# Editing an antibody Fv against a pentapeptide repeat-containing protein

The target is a pentapeptide repeat-containing protein from Alphaproteobacteria bacterium MarineAlpha9_Bin6.

Target sequence: MGCQLDGADFRNSNLSKANFSFASLRGSDLAFASMRQTNLGVANLRGANLYYADLRRANLHKANLSGANLYGANLSSANLKDATLEGALFCKAKMPWGEDHSDCAE

Starting Fv, numbered sequentially along its heavy (H:) and light (L:) chains: VH: QVQLQESGPGLVKPSETLSLTCTVSGGSMRGYDWSWVRQPPGKGLEWIGYIDYKGITLYNPSLKSRLTISVDMSKSQFSLTLSSATAADTAVYYCARKPTDTSIYGFDYWGQGTLVTVSS VL: DIVMTQSPLSLPVTPGEPASISCRSSQSYELGRGAYPLAWYLQKPGQSPQLLIYLVSNRYSGVPDRFSGSGSGTDFTLKISRVEAEDVGVYYCMQDTVDSDTFGQGTRLEIK

In silico complex, binder last:
Amino acid sequence: MGCQLDGADFRNSNLSKANFSFASLRGSDLAFASMRQTNLGVANLRGANLYYADLRRANLHKANLSGANLYGANLSSANLKDATLEGALFCKAKMPWGEDHSDCAE
Amino acid sequence: QVQLQESGPGLVKPSETLSLTCTVSGGSMRGYDWSWVRQPPGKGLEWIGYIDYKGITLYNPSLKSRLTISVDMSKSQFSLTLSSATAADTAVYYCARKPTDTSIYGFDYWGQGTLVTVSS
Amino acid sequence: DIVMTQSPLSLPVTPGEPASISCRSSQSYELGRGAYPLAWYLQKPGQSPQLLIYLVSNRYSGVPDRFSGSGSGTDFTLKISRVEAEDVGVYYCMQDTVDSDTFGQGTRLEIK
């Protein structure tokens, strides 16, 4: 927790149940990562690539996801309360509140 | 149409391992969490755990130390073992599925349940 | 883990009258934008449970519109606007959490 991981390559990694609370993960590549139950509370994920990441039941409370790529990500049951989502790409994402983004801009 | 069917021994001796299998027919196992839920006689429902097609599990913390859930994609089956069985494990055991690629937050299909009695 | 507490535990109802079942969680598990991963199930006598409501208020396919769900924070309610004989059974709420799916203890609805 609290790690400096900006730009880290976690593509296809199994990070389920890992503790990244307060971590800096700016611009990191988490595409296709398995991140179920991962703790990302207060983490900085600005501009991170979460393309088709599995974030089910993840803690993203107060996380900064500004400009993150969440295309196709699964956020079912994830805690996004107080997260910053400005400029994030939600195309095809499964949001915890059930919002459908299936018809994204082409 | 998807169907789920539990199978396994209905009687287990104390200290032995309780084992059950759920066979899924009429649909793909991808896109779902495949779950076990139990109900002791006269009591309420208790969630046991789930597995998905990649083998990722989540276990009820109260059972985690004794619990294994596994999946066999070639047979369209997932299984439960619960070691060191006691009388408290006597219950009707259900398998159920929960969609993971939609916003449905619930078990939409259930098996009929099978009673497992833990007794000498 | 959270504790889900239902009230009443037994609910006798005259056919045609409304019914209301309360579910309270020991702590709030909001997902953001007022969303909660809260579901309701009915277990009719001798049957497996069946899904009625998910995400607090969404009726599952085929569930009659006399069933409705509401709530936020720690307090959730299932309402049946006019109870029918086929509604008899035990009602369970359930909420997803970080560590488990947690059921309430059940509310038995009976015809009096």
């Amino acid at each position: 927790m609290g790690c400096q991981l900006d730009g880290a390559d976690f593509r296809n990694s199994n990070l389920s149940k890992a503790n990244f609370s307060f971590a800096s993960l700016r611009g990191s590549d988490l595409a296709f990562a398995s991140m179920r139950q991962t703790n990302l509370g207060v983490a900085n994920l600005r501009g991170a690539n979460l393309y088709y990441a599995d974030l089910r039941r993840a803690n993203l409370h107060k996380a900064n996801l500004s400009g993150a790529n969440l295309y196709g990500a699964n956020l079912s049951s994830a805690n996004l309360k107080d997260a910053t989502l400005e400029g994030a790409l939600f195309c095809k994402a499964k949001m915890p509140w059930g919002e459908d983004h299936s018809d994204c801009a082409e | 149409q998807v169907q789920l069917q539990e199978s396994g021994p209905g009687l287990v001796k104390p200290s032995e391992t309780l084992s059950l299998t759920c066979t899924v027919s009429g649909g793909s196992m991808r896109g779902y969490d495949w779950s076990w839920v139990r109900q002791p006689p006269g009591k309420g429902l208790e969630w046991i755990g789930y597995i998905d097609y990649k083998g990722i599990t989540l276990y009820n913390p109260s059972l985690k130390s004794r619990l294994t859930i596994s999946v066999d994609m070639s047979k369209s089956q997932f299984s439960l073992t619960l070691s060191s069985a006691t009388a408290a494990d006597t219950a009707v055991y259900y398998c159920a599925r929960k969609p993971t690629d939609t916003s449905i937050y619930g078990f939409d299909y259930w098996g009929q349940g099978t009673l497992v009695t833990v007794s000498s | 883990d959270i504790v889900m507490t239902q009230s009443p535990l037994s609910l006798p109802v005259t056919p045609g009258e409304p019914a209301s079942i309360s579910c309270r969680s020991s702590q709030s598990y909001e997902l953001g934008r007022g969303a909660y991963p809260l579901a309701w199930y009915l277990q009719k006598p001798g049957q497996s449970p069946q899904l009625l409501i998910y995400l607090v208020s969404n009726r599952y396919s085929g569930v009659p519109d006399r069933f409705s769900g509401s709530g936020s924070g720690t307090d959730f309610t299932l309402k049946i606007s006019r109870v029918e004989a086929e509604d008899v059974g035990v009602y369970y709420c359930m909420q997803d959490t970080v560590d488990s799916d947690t059921f309430g203890q059940g509310t038995r609805l009976e015809i009096k």

All structures and binding outcomes here were computed, and none were measured.

## L:Gly32Ser/L:Asp96Val

L:Gly32Ser/L:Asp96Val scored below the starting design, our initial reference. In CDR-L3, L:Asp96 had formed a salt bridge with the target's Arg57 and a hydrogen bond with its Ser77, neither possible for a valine side chain. L:Gly32 had only grazed the target. Lost polar bonding may have hurt, but the variant could not be placed reliably.

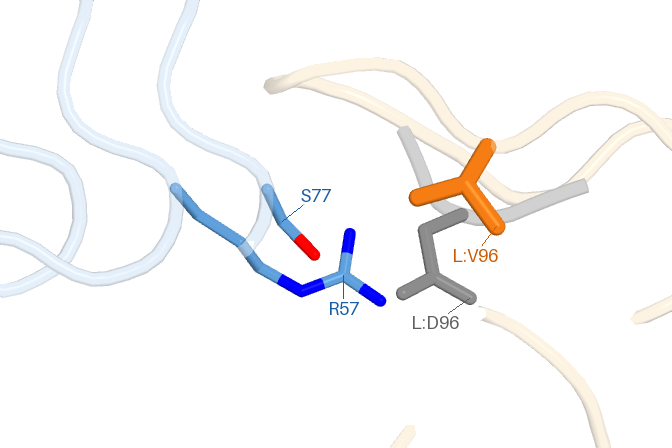
L:Asp96Val beside target Arg57 and Ser77, with the old side chain gray, the new one orange and target residues blue. Dashes in these pictures mark polar contacts in a single prediction; a bond that most other predictions lack is treated as absent in the text.

## H:Thr57Ile/L:Leu55Phe

The predicted effect of H:Thr57Ile/L:Leu55Phe was negative. H:Thr57 had brushed the target's Lys17 and Gln37, while L:Leu55 in CDR-L2 rested against its Trp97. Both replacements added hydrophobic bulk, but with the binding geometry uncertain, the cause stayed open.

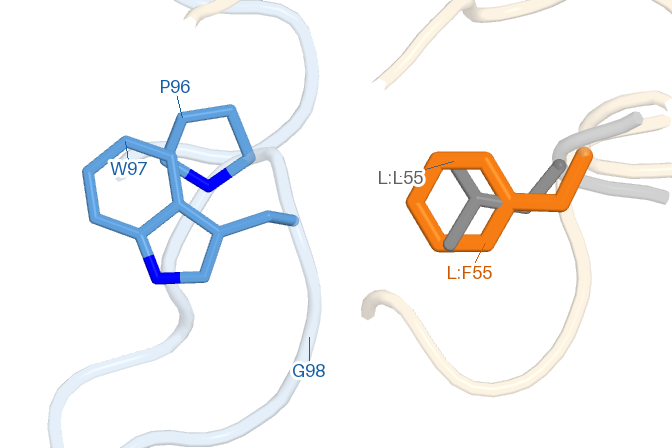
L:Leu55Phe with target Pro96, Trp97 and Gly98.

## L:Glu30Trp

Predicted affinity fell with L:Glu30Trp. The CDR-L1 glutamate had lain along the target's Lys81 and formed a salt bridge with it. No dependable pose emerged, but this lone edit suggested that a large neutral ring was a poor substitute for that charge pairing.

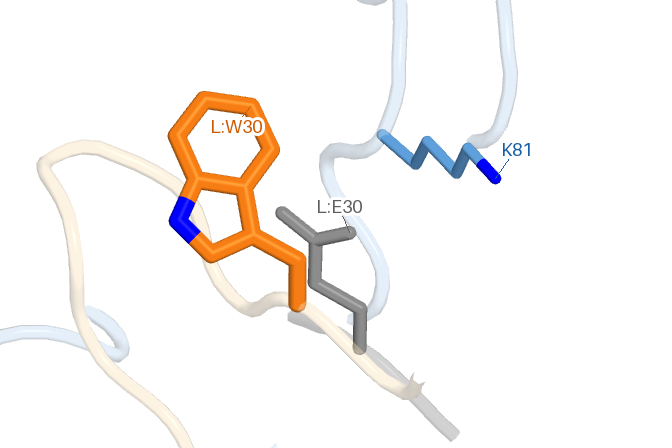
L:Glu30Trp next to target Lys81.

## L:Asp96Gln/L:Val98Ile

L:Asp96Gln/L:Val98Ile scored above the reference and replaced it. L:Gln96 gave up the salt bridge but still leaned on the target's Arg57 and hydrogen-bonded to Ser77. L:Ile98 traded a backbone hydrogen bond with target Gln37 for packing against Asn59, and CDR-H3 gained contacts with target Lys94 and Ser76.

Neither edit could be credited alone, but L:96 evidently did not need a charge. Unlike valine, glutamine kept a polar tip.

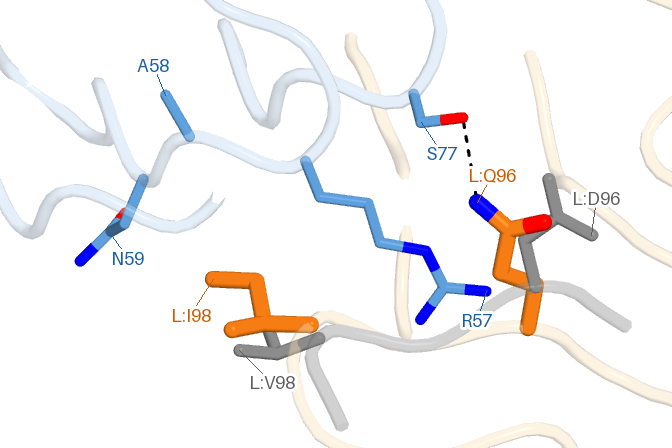
L:Asp96Gln/L:Val98Ile among target Arg57, Ala58, Asn59 and Ser77.

## H:Pro99Arg

With H:Pro99Arg, predicted affinity rose again, and the edit was carried forward. Neither residue at this CDR-H3 position touched the target consistently, so direct contacts did not explain the gain. Nearby, H:Asp101 switched from packing against target Lys94 to a backbone hydrogen bond with it. Removing proline's rigid ring may have let the loop settle differently.

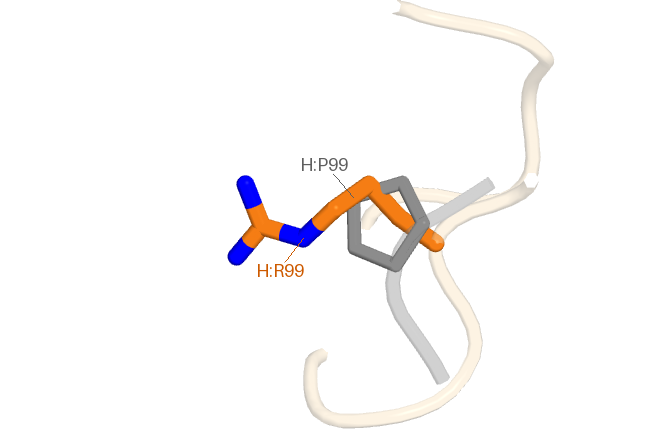
H:Pro99Arg, with no target residue near enough to draw.

## H:Tyr105Phe/L:Tyr29His

H:Tyr105Phe/L:Tyr29His scored about level with the reference and was not kept. In CDR-H3, H:Tyr105 had nestled against the target's Ser76, Ser77 and Pro96, hydrogen-bonding to the backbone of the latter two. Phenylalanine, lacking the hydroxyl, merely skimmed Ser77. L:His29 lost a faint contact with target Asn79, while L:Gln96 gained a hydrogen bond to Arg57. The H:Tyr105 contacts were apparently dispensable or compensated.

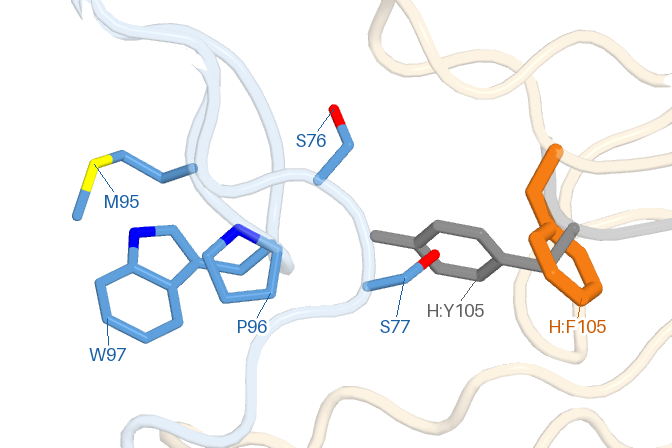
H:Tyr105Phe with target Ser76, Ser77, Met95, Pro96 and Trp97.

## H:Asp33Trp/L:Tyr29Leu

H:Asp33Trp/L:Tyr29Leu was expected to be a much weaker binder, and its position on the target was unresolved. H:Asp33 in CDR-H1 had formed a salt bridge with the target's Arg36, whereas L:Tyr29 hardly reached Asn79. Swapping the acid for a bulky ring was the likelier cause, though neither edit was tested alone.

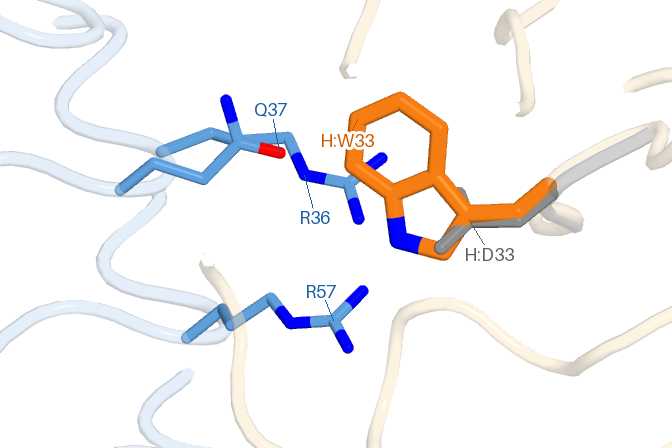
H:Asp33Trp laid onto the earlier design's pose, near target Arg36, Gln37 and Arg57.

## L:Tyr29Phe

L:Tyr29Phe left predicted affinity essentially unchanged, and the reference stayed. The marginal contact with target Asn79 disappeared. Elsewhere, light-chain packing grew at target Ala78 and Arg57 while CDR-H3 lost bonds to Lys94 and Ser77. The hydroxyl at L:29 seemed to matter little.

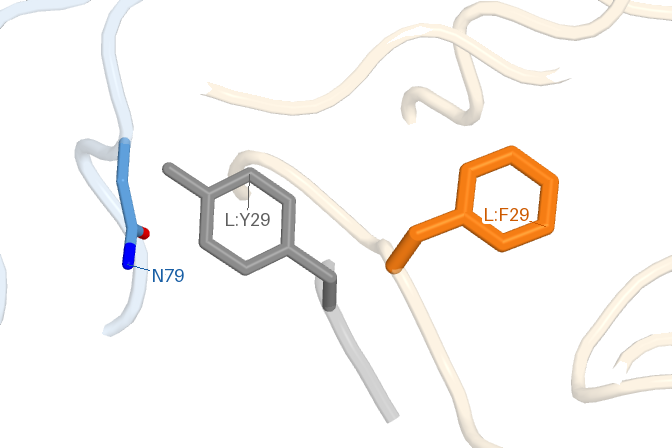
L:Tyr29Phe near target Asn79.

## H:Ile56Asp/L:Ala35Ser

H:Ile56Asp/L:Ala35Ser scored below the reference. H:Ile56 in CDR-H2 had sat snugly against the target's Ser16 and Arg36. Aspartate only grazed Ser34 and Arg36, forming no salt bridge, and H:Tyr50 lost its hydrogen bond to target Gln37. L:Ser35 kept alanine's contact with target Trp97. Even beside an arginine, nonpolar packing seemed more useful at H:56 than a negative charge.

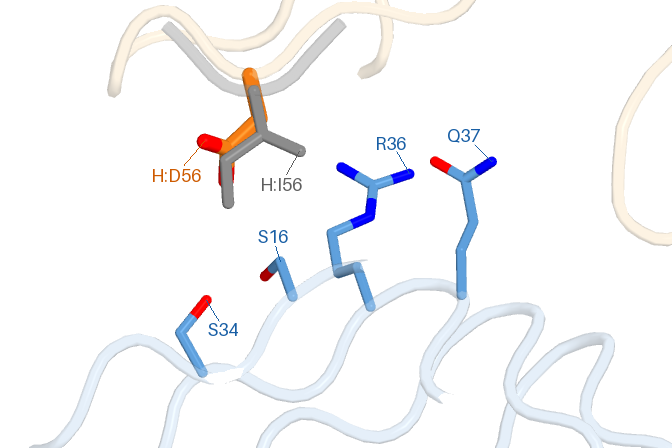
H:Ile56Asp with target Ser16, Ser34, Arg36 and Gln37.

## H:Leu58Phe/H:Asp101Ser

Predicted affinity fell sharply with H:Leu58Phe/H:Asp101Ser. H:Leu58 had touched the target's Gln37 and Arg57, but the larger phenylalanine lay against Gln37 and Arg36. H:Ile56 lost its packing with Arg36, and H:Tyr50 its bond to Gln37, hinting at crowding in CDR-H2. H:Ser101 also lost the backbone hydrogen bond to target Lys94, so either edit could have contributed.

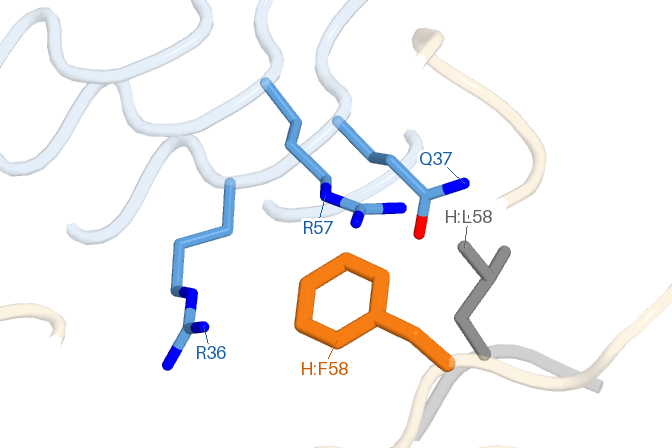
H:Leu58Phe with target Arg36, Gln37 and Arg57.

## L:Ala35Ser

On its own, L:Ala35Ser had a neutral predicted effect and was not adopted. Both small side chains in this CDR-L1 position fitted against the target's Trp97. That pointed to H:Ile56Asp as the source of the earlier pair's decline.

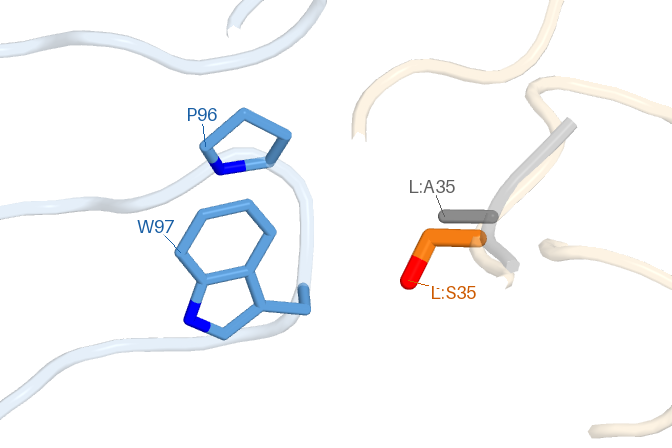
L:Ala35Ser beside target Pro96 and Trp97.

## L:Arg33Gly/L:Ile98Thr

L:Arg33Gly/L:Ile98Thr scored far below the reference, with no trustworthy pose. L:Arg33 had lain against the target's Trp97, and glycine removed that side chain while making CDR-L1 more flexible. L:Ile98, by now only lightly touching target Gln37, Arg57 and Asn59, became smaller and more polar. Losing the tryptophan contact was a plausible but unisolated cause.

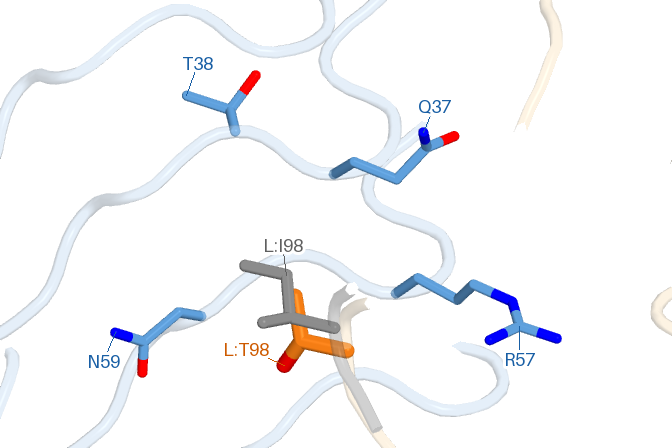
L:Ile98Thr with target Gln37, Thr38, Arg57 and Asn59.

## H:Asp101Tyr/L:Ile98Tyr

The predicted effect of H:Asp101Tyr/L:Ile98Tyr was strongly negative. Large rings replaced the aspartate that made a backbone hydrogen bond with target Lys94 and the isoleucine near target Asn59. Either loop might have lacked room, but the modelled complex was too uncertain to tell.

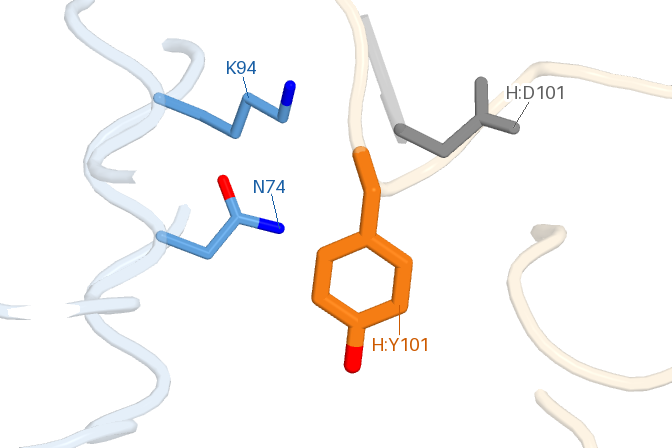
H:Asp101Tyr near target Asn74 and Lys94.

## H:Asp101Asn/L:Leu55Glu

H:Asp101Asn/L:Leu55Glu was also expected to be a far weaker binder and could not be positioned with confidence. Asparagine kept the shape of H:Asp101 but removed its charge near target Lys94. Glutamate put a charge where L:Leu55 had brushed the target's nonpolar Pro96. Every replacement of H:Asp101 had accompanied a large drop, suggesting that the acid mattered, although each came with another edit.

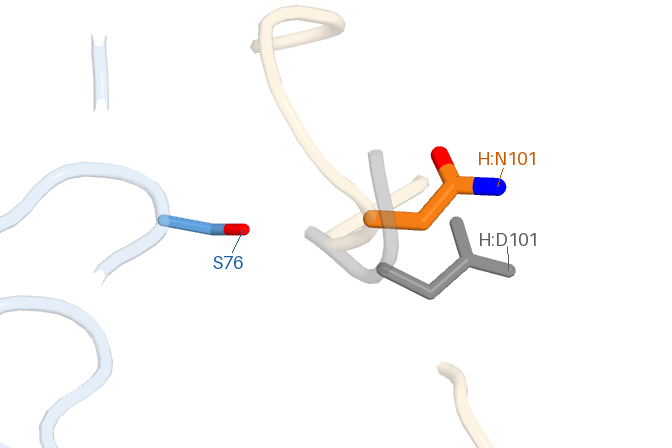
H:Asp101Asn near target Ser76.

## H:Lys98Glu/H:Ile104Gly

Predicted affinity rose with H:Lys98Glu/H:Ile104Gly, which became the new reference. H:Lys98 had held a positive charge close to the target's Arg57, whereas glutamate formed a salt bridge with its Arg56. H:Ile104 had made no lasting contact, but glycine formed a backbone hydrogen bond with target Ser77.

The rest of CDR-H3 adjusted: H:Thr100 lost a hydrogen bond to target Arg56 and took over the Ser76 backbone bond from H:Thr102, while H:Asp101 returned to packing against Lys94. Better charge matching and a more pliable loop could both have helped.

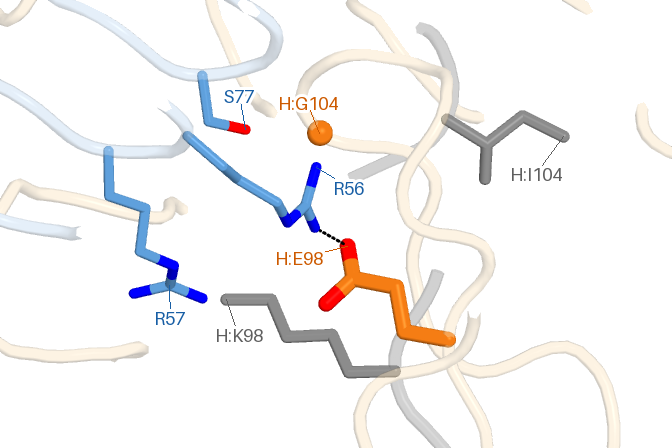
H:Lys98Glu/H:Ile104Gly with target Arg56, Arg57 and Ser77.

## H:Thr100Val

H:Thr100Val scored about the same as the reference, which was retained. Valine, similar in shape to threonine, preserved the packing against target Arg56 and the backbone hydrogen bonds to Asn74 and Ser76, adding one to Arg56. This position apparently worked through shape and backbone, with little need for a hydroxyl.

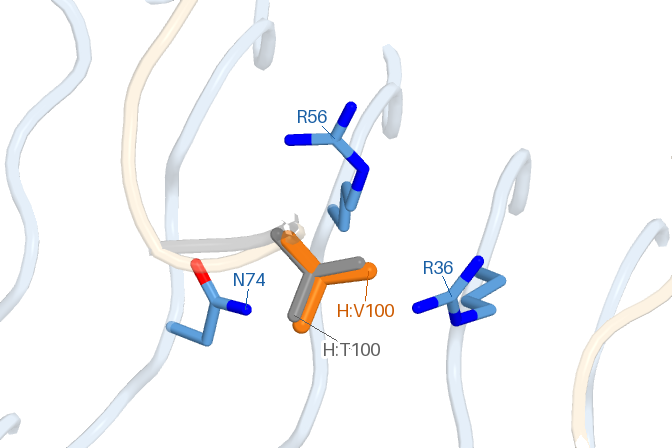
H:Thr100Val with target Arg36, Arg56 and Asn74.

## H:Asp52Gly

H:Asp52Gly lowered predicted affinity. The CDR-H2 aspartate had pressed against the target's Arg36 and formed a salt bridge with it, while glycine scarcely reached it. CDR-H3 contacts also shifted, with H:Tyr105 re-engaging as its neighbours lost hydrogen bonds. The Arg36 pairing seemed to outweigh any repulsion from the target's nearby Asp54.

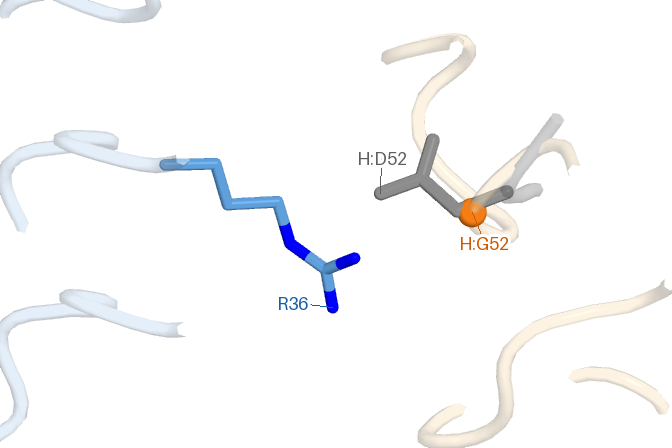
H:Asp52Gly beside target Arg36.

## The final design

The best design carried L:Asp96Gln/L:Val98Ile, H:Pro99Arg and H:Lys98Glu/H:Ile104Gly. It was expected to be a much stronger binder than the start, with moderate confidence in the predicted interface.

Final sequences: VH: QVQLQESGPGLVKPSETLSLTCTVSGGSMRGYDWSWVRQPPGKGLEWIGYIDYKGITLYNPSLKSRLTISVDMSKSQFSLTLSSATAADTAVYYCARERTDTSGYGFDYWGQGTLVTVSS VL: DIVMTQSPLSLPVTPGEPASISCRSSQSYELGRGAYPLAWYLQKPGQSPQLLIYLVSNRYSGVPDRFSGSGSGTDFTLKISRVEAEDVGVYYCMQQTIDSDTFGQGTRLEIK

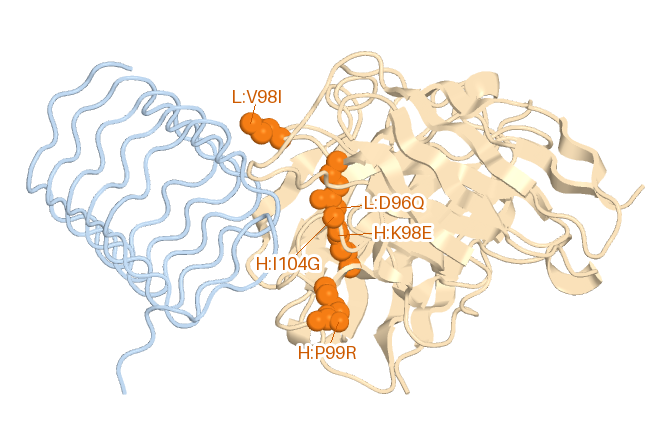
The final complex, with the target pale blue, the binder pale orange and side chains that differ from the start as orange spheres.

## What this target wants

The predictions favored acids facing the target's basic loop residues. H:Asp33 and H:Asp52 met Arg36, H:Asp33 and H:Glu98 met Arg56, L:Asp101 met Arg57, and L:Glu30 met Lys81. Single edits supported H:Asp52 and L:Glu30 most directly, while the case for H:Asp101 near target Lys94 rested on paired edits.

Charge was not favored everywhere. Neutral, polar L:Gln96 served between target Arg57 and Ser77. Aliphatic side chains suited H:Ile56 against Arg36, H:Leu58 against Gln37 and L:Ile98 against Asn59. The target's Pro96 and Trp97 were covered by L:Leu31, L:Arg33 and a small residue at L:35.

In CDR-H3, the predictions favored arginine over proline at H:99, accepted threonine or valine at H:100, and placed the backbone of H:Gly104 against target Ser77. They argued against removing the paired acids, putting aspartate at H:56 or stripping the side chain from L:33. Every design that put an aromatic ring in place of a non-aromatic interface residue also scored lower, though most carried a second edit.